The target is the IrrE N-terminal-like domain-containing protein: MDELITYLINWGFDHGFGVTFTDQLPTSLAGFSSQKDKAVWINTSWRNKPEYGFVVAHEMGHLIGGDEGINRYSSPSLSIKNEYAANVYGVKLIKNYASRQDIEINNRTAFCQTFGIPLVLADLI

Starting nanobody, numbered sequentially along its chain: QLQLVESGGGLVQAGGSMRLSCAASRNIANFLVGWHRQAPGKQRELVAKIFDRRTGYADSVKGRFTISRDNTKNTVYLQMNSLKVEDTAVYYCAAFNPGALKQYWGQGTQVTVSS

This is the structural model for those sequences.
């Protein structure tokens, strides 16, 4: 998890996007993205700790996609166009990380569990 | 556990310079460290960040502010040049440990830029 988070922080530097961490948000809010700040904000008080890597990657997907306003991370949703695109990009980032670490994708469910990707997204692997 | 102690704030004339320091109680070389600010009536915003040897800046301060660190002193600095009245804010040091997924904040230091 810490190596994935470190990769995503560096990825942000490479693409002009910031990752900002805070503990000042309600425990129900995982994070959000802001096009104005060119940054994602990640709530370190969020209770679903295993998914933090994916939360960072998902919010980066909003920035790459140019999504306006404040985009709150919640449960992944395949029915909302911007959320689906952010999920697709978030999975892509984590797959790129896995490729750099020579980690093969032999089982989609196991891959999701290893990287904290919600299992409803396994078909995107 | 990490404690962050900020210093260097105060009153300065427009066009002037000021250096903020954020002293950490232990080694923060592998932490993502940032300076944030909050002006009256505005939301807190990231101003500058440093991770390893990489730095980043908000557009409003590029070319005027420089973040740096001295790992032998566990200290991160913000050099602020060509200060403007709109730079008036409380400045906060923040450090994030990716290994522990934990964020730490300093107490904040007031910077006031007079015309």
């Amino acid at each position: 998890m810490d190596e994935l988070i470190t990769y995503l922080i560096n990825w942000g530097f490479d693409h002009g996007f910031g990752v900002t961490f805070t503990d000042q948000l309600p425990t129900s809010l995982a994070g959000f993205s802001s096009q104005k700040d060119k940054a994602v904000w990640i709530n370190t008080s969020w209770r679903n700790k295993p998914e933090y890597g994916f939360v960072v990657a998902h919010e980066m997907g909003h920035l790459i996609g140019g999504d306006e306003g404040i985009n709150r991370y919640s449960s992944p949703s395949l029915s909302i166009k911007n959320e689906y695109a952010a999920n697709v990009y978030g999975v892509k980032l984590i797959k790129n990380y896995a490729s750099r670490q020579d980690i093969e994708i032999n089982n989609r469910t196991a891959f999701c569990q290893t990287f904290g990707i919600p299992l409803v997204l396994a078909d995107l692997i | 556990q990490l404690q962050l102690v900020e210093s260097g704030g105060g009153l300065v004339q427009a066009g002037g310079s000021m250096r903020l320091s954020c002293a950490a109680s232990r080694n923060i070389a592998n932490f993502l460290v940032g300076w944030h600010r909050q002006a009256p009536g505005k939301q807190r915003e990231l101003v500058a960040k440093i991770f390893d040897r990489r730095t980043g800046y908000a557009d409003s301060v590029k070319g005027r502010f420089t973040i740096s660190r001295d790992n032998t002193k566990n200290t991160v600095y913000l050099q602020m040049n060509s200060l403007k009245v709109e730079d008036t804010a409380v400045y906060y040091c923040a450090a994030f440990n990716p290994g522990a997924l934990k964020q730490y904040w300093g107490q904040g230091t007031q910077v006031t830029v007079s015309s």

All structures and outcomes described here are a model's predictions, plausible but unverified by experiment.

Trial 1. Is the L32I+K49G variant predicted to outperform the starting design, our initial template, at binding?

Result: No, it underperforms badly. In the template, Leu32 of CDR1 rests on target Phe21, and Lys49 of CDR2 on target Phe13. The variant cannot be placed reliably on the target. Removing the lysine side chain may leave a gap, but either mutation could be responsible.

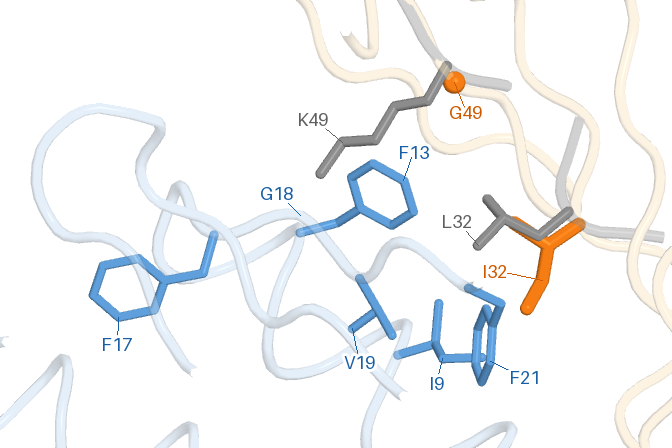
L32I+K49G near target Phe13 and Phe21, with old side chains gray, new ones orange and target residues blue. Each close-up shows one of several predicted models, with close polar atoms joined by dashes; the description keeps to bonds found in a majority of the models.

Trial 2. Does K49W+F51L help or hurt predicted binding?

Result: Hurts. The binder's Lys49 and Phe51, both in CDR2, share target Phe13, and Phe51 also covers Thr6, Ile9 and Asn10 on the same target helix. With one side chain enlarged and the other shrunk, no dependable binding mode emerges.

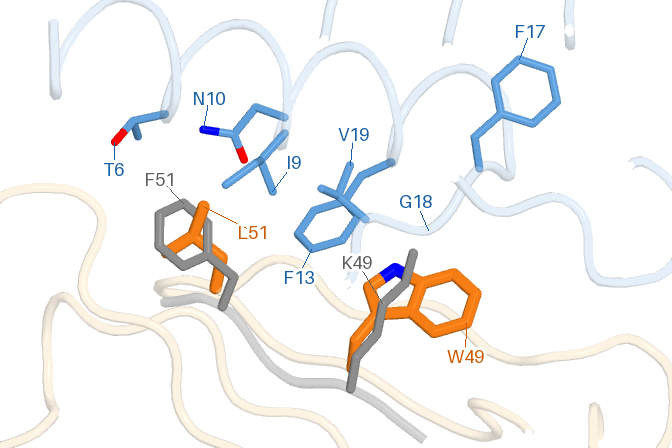
K49W+F51L beside target Thr6, Ile9, Asn10 and Phe13.

Trial 3. Evaluate G56L: is it predicted to be a better binder, a worse binder, or equivalent?

Result: Better binder, and the new template. Gly56 of CDR2 only grazes target Phe13, whereas leucine lies against target Phe13, Gly16 and Gly18, probably filling unused space with nonpolar surface. Binder Lys49 gains a hydrogen bond to the backbone of target Val19, while binder Leu32 trades target Phe21 for Phe13.

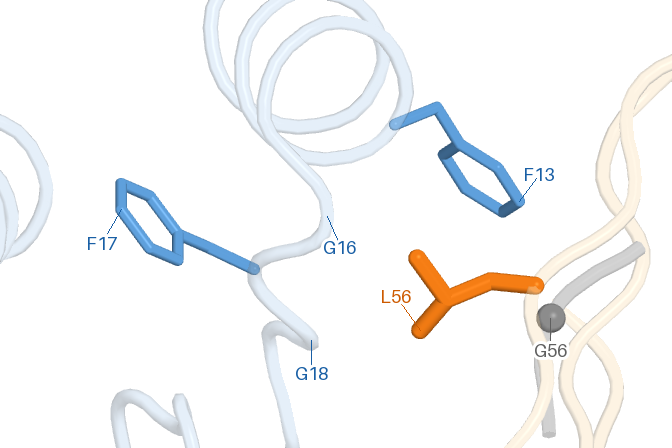
G56L with target Phe13, Gly16 and Gly18.

Trial 4. Is P98I+G99K expected to outperform the template at binding?

Result: Yes, it outperforms, and both mutations are kept. Pro98 and Gly99 of CDR3 scarcely reach the target helix. Isoleucine settles against target Asp2, Ile5, Thr6 and Ile9, and lysine meets target Asp2. Hydrophobic packing and charge attraction may both contribute, although no salt bridge is seen.

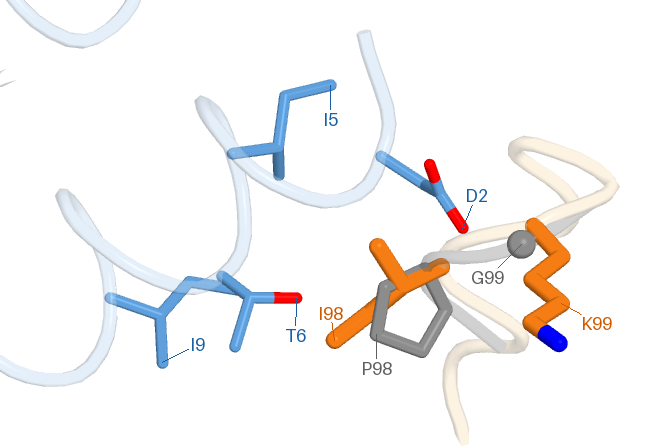
P98I+G99K beside target Asp2, Ile5, Thr6 and Ile9.

Trial 5. Does F96Q+Q103W help or hurt modelled binding?

Result: Hurts severely. In the template's CDR3, Phe96 and Gln103 both lean on target Phe21, and Gln103 also meets target Thr22. The variant has no trustworthy pose. Losing a ring at 96 or adding a bulky one at 103 could spoil the fit along this target strand.

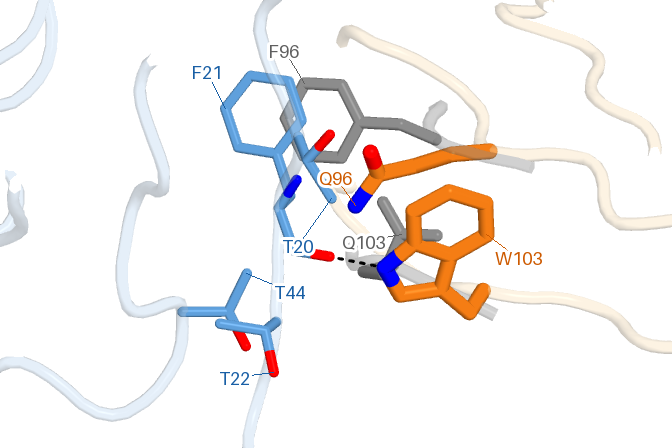
F96Q+Q103W near target Phe21, Thr22 and Thr44.

Trial 6. Evaluate I98T+K99P: is predicted binding better, worse, or equivalent?

Result: Worse. The binder's Thr98 only skims the helix that isoleucine covered, and its Pro99 hardly reaches target Asp2. Binder Gln103 also loses target Thr22. The contacts gained in trial 4 are largely undone, suggesting that this part of CDR3 needs longer side chains.

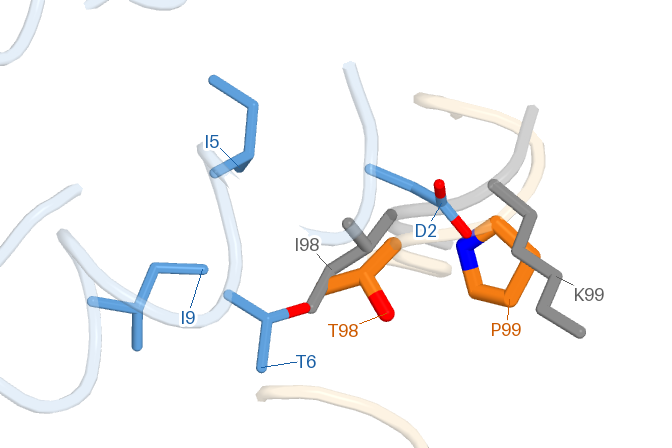
I98T+K99P with target Asp2, Ile5, Thr6 and Ile9.

Trial 7. Does the I98Y variant outperform the template in computed binding?

Result: No, it underperforms by a wide margin. Binder Ile98 fits against a helical patch that includes target Ile5 and Ile9, but tyrosine yields no convincing complex. Its long, rigid ring and polar tip may be a poor match for that aliphatic surface.

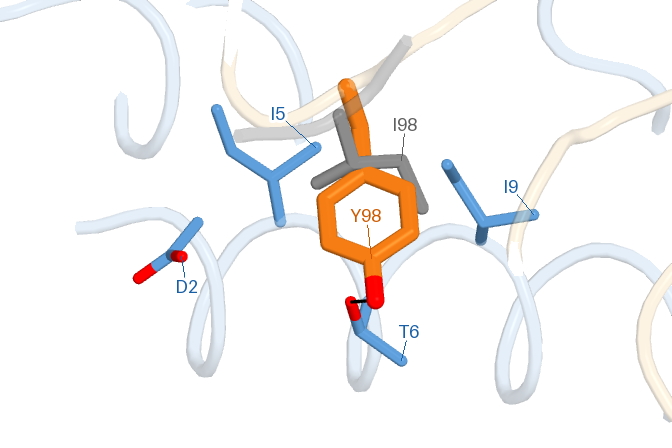
I98Y beside target Asp2, Ile5, Thr6 and Ile9.

Trial 8. Is L56H+F96Y predicted to help or hurt binding?

Result: Hurts greatly. The binder's His56 forms hydrogen bonds to the target backbone at Gly16, Asp37 and Lys38, and its Tyr96 stays on target Phe21. However, hydrogen bonds disappear between framework His36 and target Thr20, and between binder Lys49 and target Val19. New polar contacts do not guarantee a net gain.

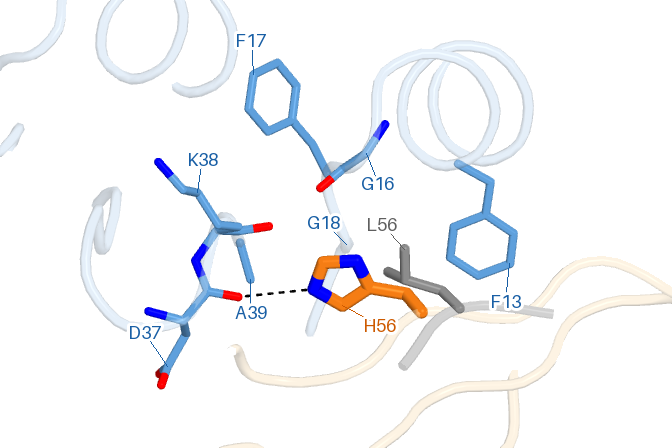
L56H among target Phe13, Gly16, Asp37 and Lys38.

Trial 9. Evaluate F96T+I98W: is it expected to be a better binder, a worse binder, or equivalent?

Result: A much worse binder, whose placement is uncertain. Threonine removes the CDR3 ring that lay on target Phe21, while tryptophan brings a large ring where isoleucine met the target helix. Crowding at 98 would agree with trial 7, but the two effects cannot be separated.

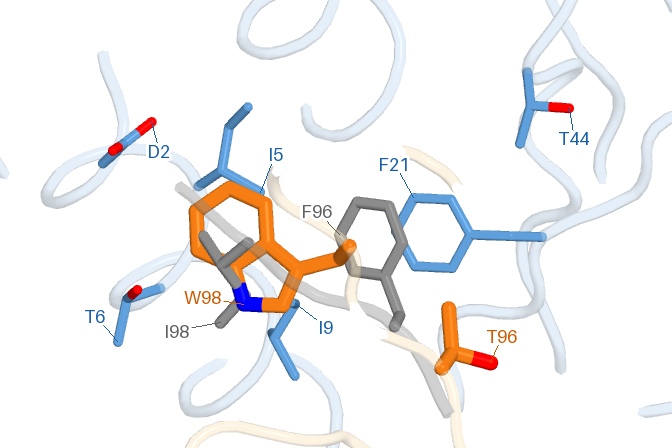
F96T+I98W near target Ile5, Ile9 and Phe21.

Trial 10. Is F96Y alone predicted to outperform the template at binding?

Result: No, it falls far short. Binder Tyr96 contacts target Phe21 as phenylalanine did, so the contacts do not explain the loss. One possibility is that the added hydroxyl is buried without a partner. This mutation could account for trial 8, leaving the effect of L56H unresolved.

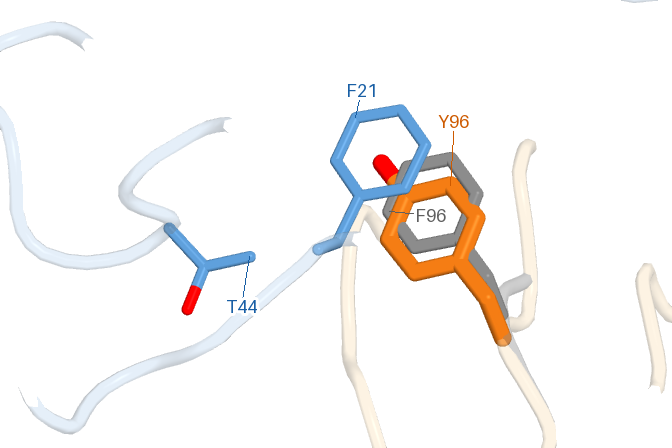
F96Y with target Phe21 and Thr44.

Trial 11. Does K49F+F96W help or hurt computed binding?

Result: Hurts badly. Binder Trp96 reaches beyond target Phe21 to Ile5, Ile42 and Thr44. Yet binder Phe49 cannot make lysine's hydrogen bonds to target Thr20 and the Val19 backbone, and binder Leu32 loses target Ile9 and Phe13. The extra aromatic bulk seems to come at the expense of the surrounding fit.

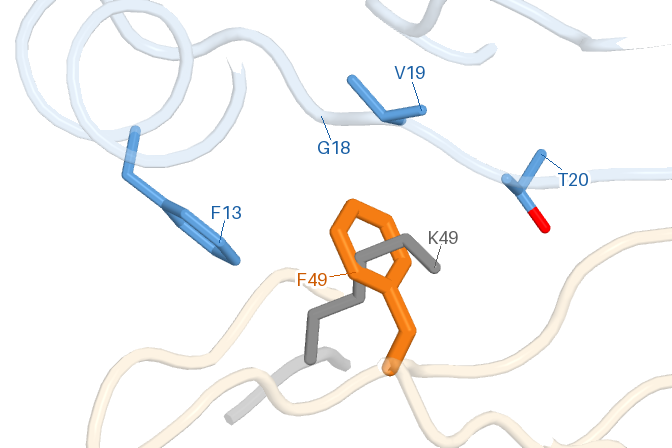
K49F beside target Phe13, Gly18, Val19 and Thr20.

Trial 12. Evaluate F51V: is modelled binding better, worse, or equivalent?

Result: Far worse. Binder Phe51 spans target Thr6, Asn10 and Phe13, on successive turns of the helix. With valine, the nanobody finds no reliable position, probably because this short, branched side chain cannot cover the same stretch.

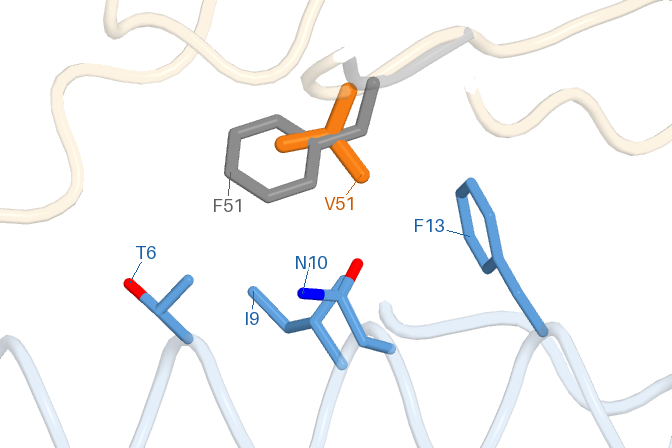
F51V near target Thr6, Ile9, Asn10 and Phe13.

Trial 13. Does the T55I+Q103N variant outperform the template in predicted binding?

Result: Yes, it outperforms and becomes the template. In CDR3, the shorter Asn103 keeps target Phe21 and Thr22 and adds hydrogen bonds to target Thr44 and the Asp23 backbone. Framework Trp105 gains packing and a hydrogen bond with target Thr22. Ile55 of CDR2, like threonine before it, only brushes target Phe13. The contacts point to Q103N, though no variant isolates it.

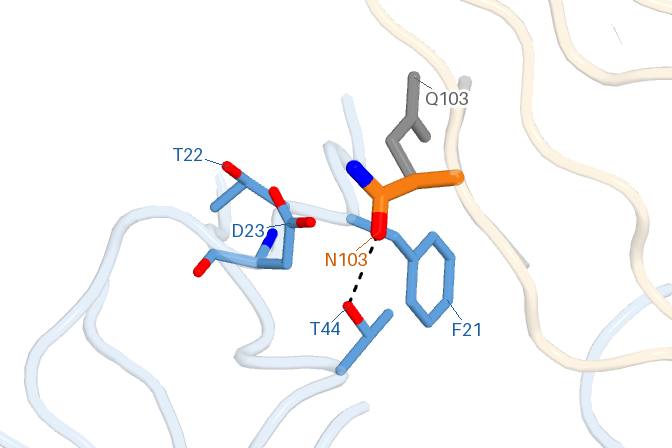
Q103N with target Phe21, Thr22, Asp23 and Thr44.

Trial 14. Is F96H expected to help or hurt binding?

Result: Hurts. Binder His96 still meets target Phe21, but binder Trp105 loses its hold on target Thr22. Histidine is smaller and more polar than phenylalanine. Taken with the other replacements at 96, this suggests a site sensitive to both size and polarity.

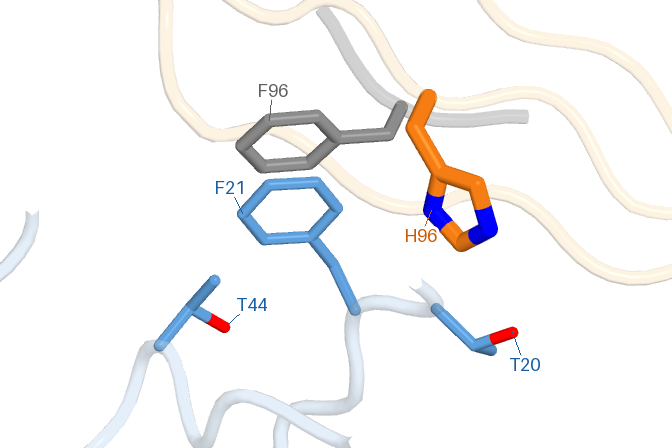
F96H beside target Thr20, Phe21 and Thr44.

Trial 15. Evaluate L32R+I98L: is it predicted to be a better binder, a worse binder, or equivalent?

Result: A far worse binder, with no credible pose. In this template, Leu32 sits among target Ile9, Phe13 and Phe21, a hydrophobic cluster where arginine's charge would probably be costly to bury. The altered branching at binder position 98 may add to the damage.

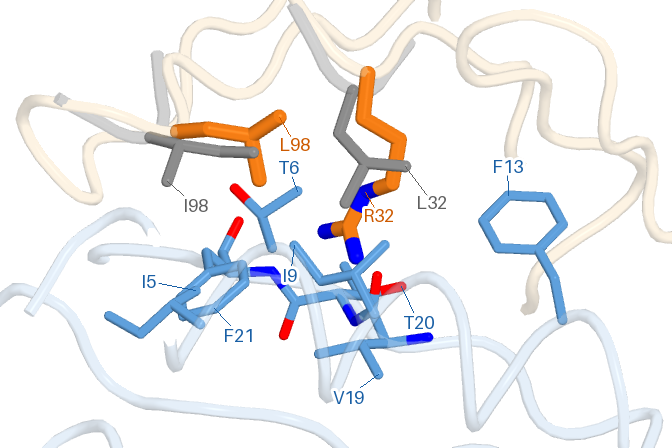
L32R+I98L, laid onto the earlier design's pose, near target Ile5, Ile9, Phe13 and Phe21.

Trial 16. Is I98L+N103G expected to outperform the template at binding?

Result: No, it underperforms. Binder Leu98 keeps target Ile9 but loses Asp2, Ile5 and Thr6, suggesting that shape matters as well as hydrophobicity. Binder Gly103 gives up asparagine's packing and its hydrogen bonds to target Asp23 and Thr44. Either loss could explain the decline.

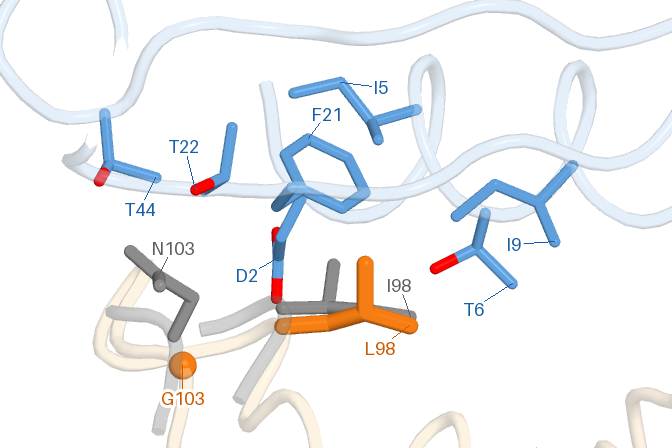
I98L+N103G with target Ile5, Ile9, Phe21, Thr22 and Thr44.

Trial 17. Does F51Y+L56F help or hurt predicted binding?

Result: Neither, so the template stays. Binder Tyr51 keeps the helix contacts and adds target Ile9, while binder Phe56 extends to target Phe17 and Gly18. Meanwhile, binder Lys49 loses its hydrogen bonds to target Val19 and Thr20. The gains and losses may roughly cancel.

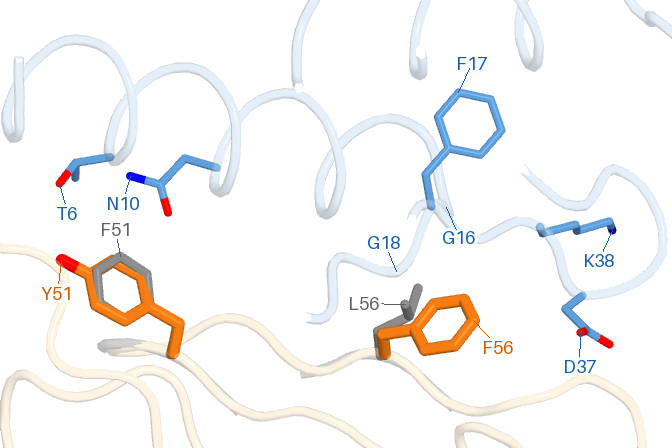
F51Y+L56F near target Thr6, Asn10, Phe17 and Gly18.

Trial 18. Evaluate I55Y: is computed binding better, worse, or equivalent?

Result: About equivalent, and the mutation is not kept. Isoleucine and tyrosine at binder position 55 both make only glancing contact with target Phe13, so this position probably contributes little to the interface.

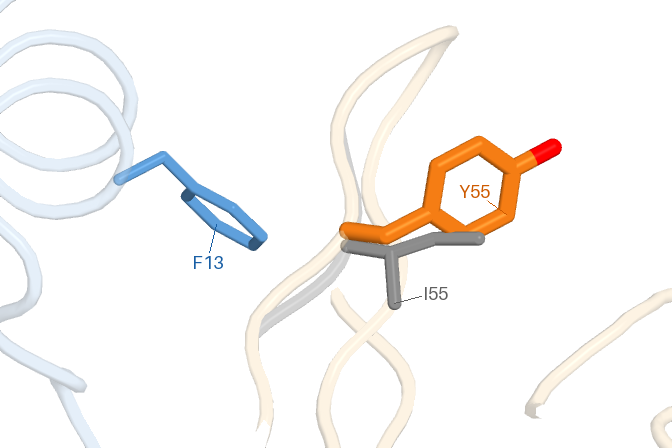
I55Y beside target Phe13.

The best design is the template from trial 13, which carries T55I+G56L+P98I+G99K+Q103N. It is predicted to bind far better than the starting nanobody, and its interface is modelled with confidence.

Final sequence: QLQLVESGGGLVQAGGSMRLSCAASRNIANFLVGWHRQAPGKQRELVAKIFDRRILYADSVKGRFTISRDNTKNTVYLQMNSLKVEDTAVYYCAAFNIKALKNYWGQGTQVTVSS

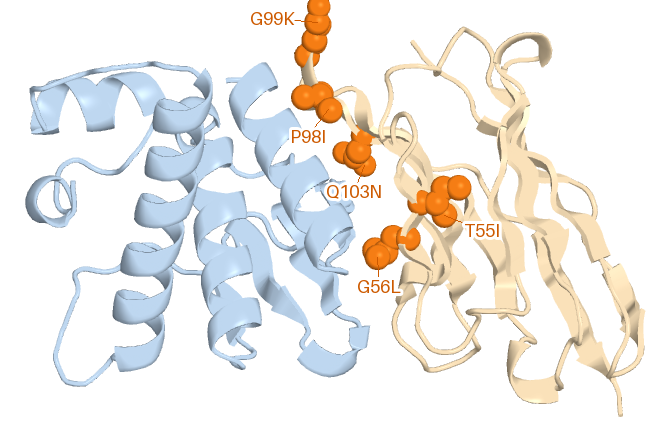
The whole final complex, with the target pale blue, the binder pale orange and side chains that differ from the start as orange spheres.

The predictions favor a binder that covers both the target's first helix and its strand around Phe21. On the helix side, they favor binder Ile98 against target Ile5 and Ile9, Lys99 beside target Asp2, an aromatic ring at 51, and a sizeable nonpolar side chain at 56 against target Phe13. Binder Leu32 bridges helix and strand, and binder Arg54, never varied, forms a salt bridge with target Asp14.

Along the strand, the predictions favor phenylalanine at binder position 96 against target Phe21, surrounded by hydrogen bonding partners: Lys49 for target Val19 and Thr20, Asn103 for target Asp23 and Thr44, and Trp105 for target Thr22. Binder position 55 appears tolerant. The clearest changes to avoid are replacing Phe96, shrinking Phe51 and putting a large ring at 98. A charge at 32 and the loss of Lys49 also look unfavorable, though both were tried only alongside other mutations.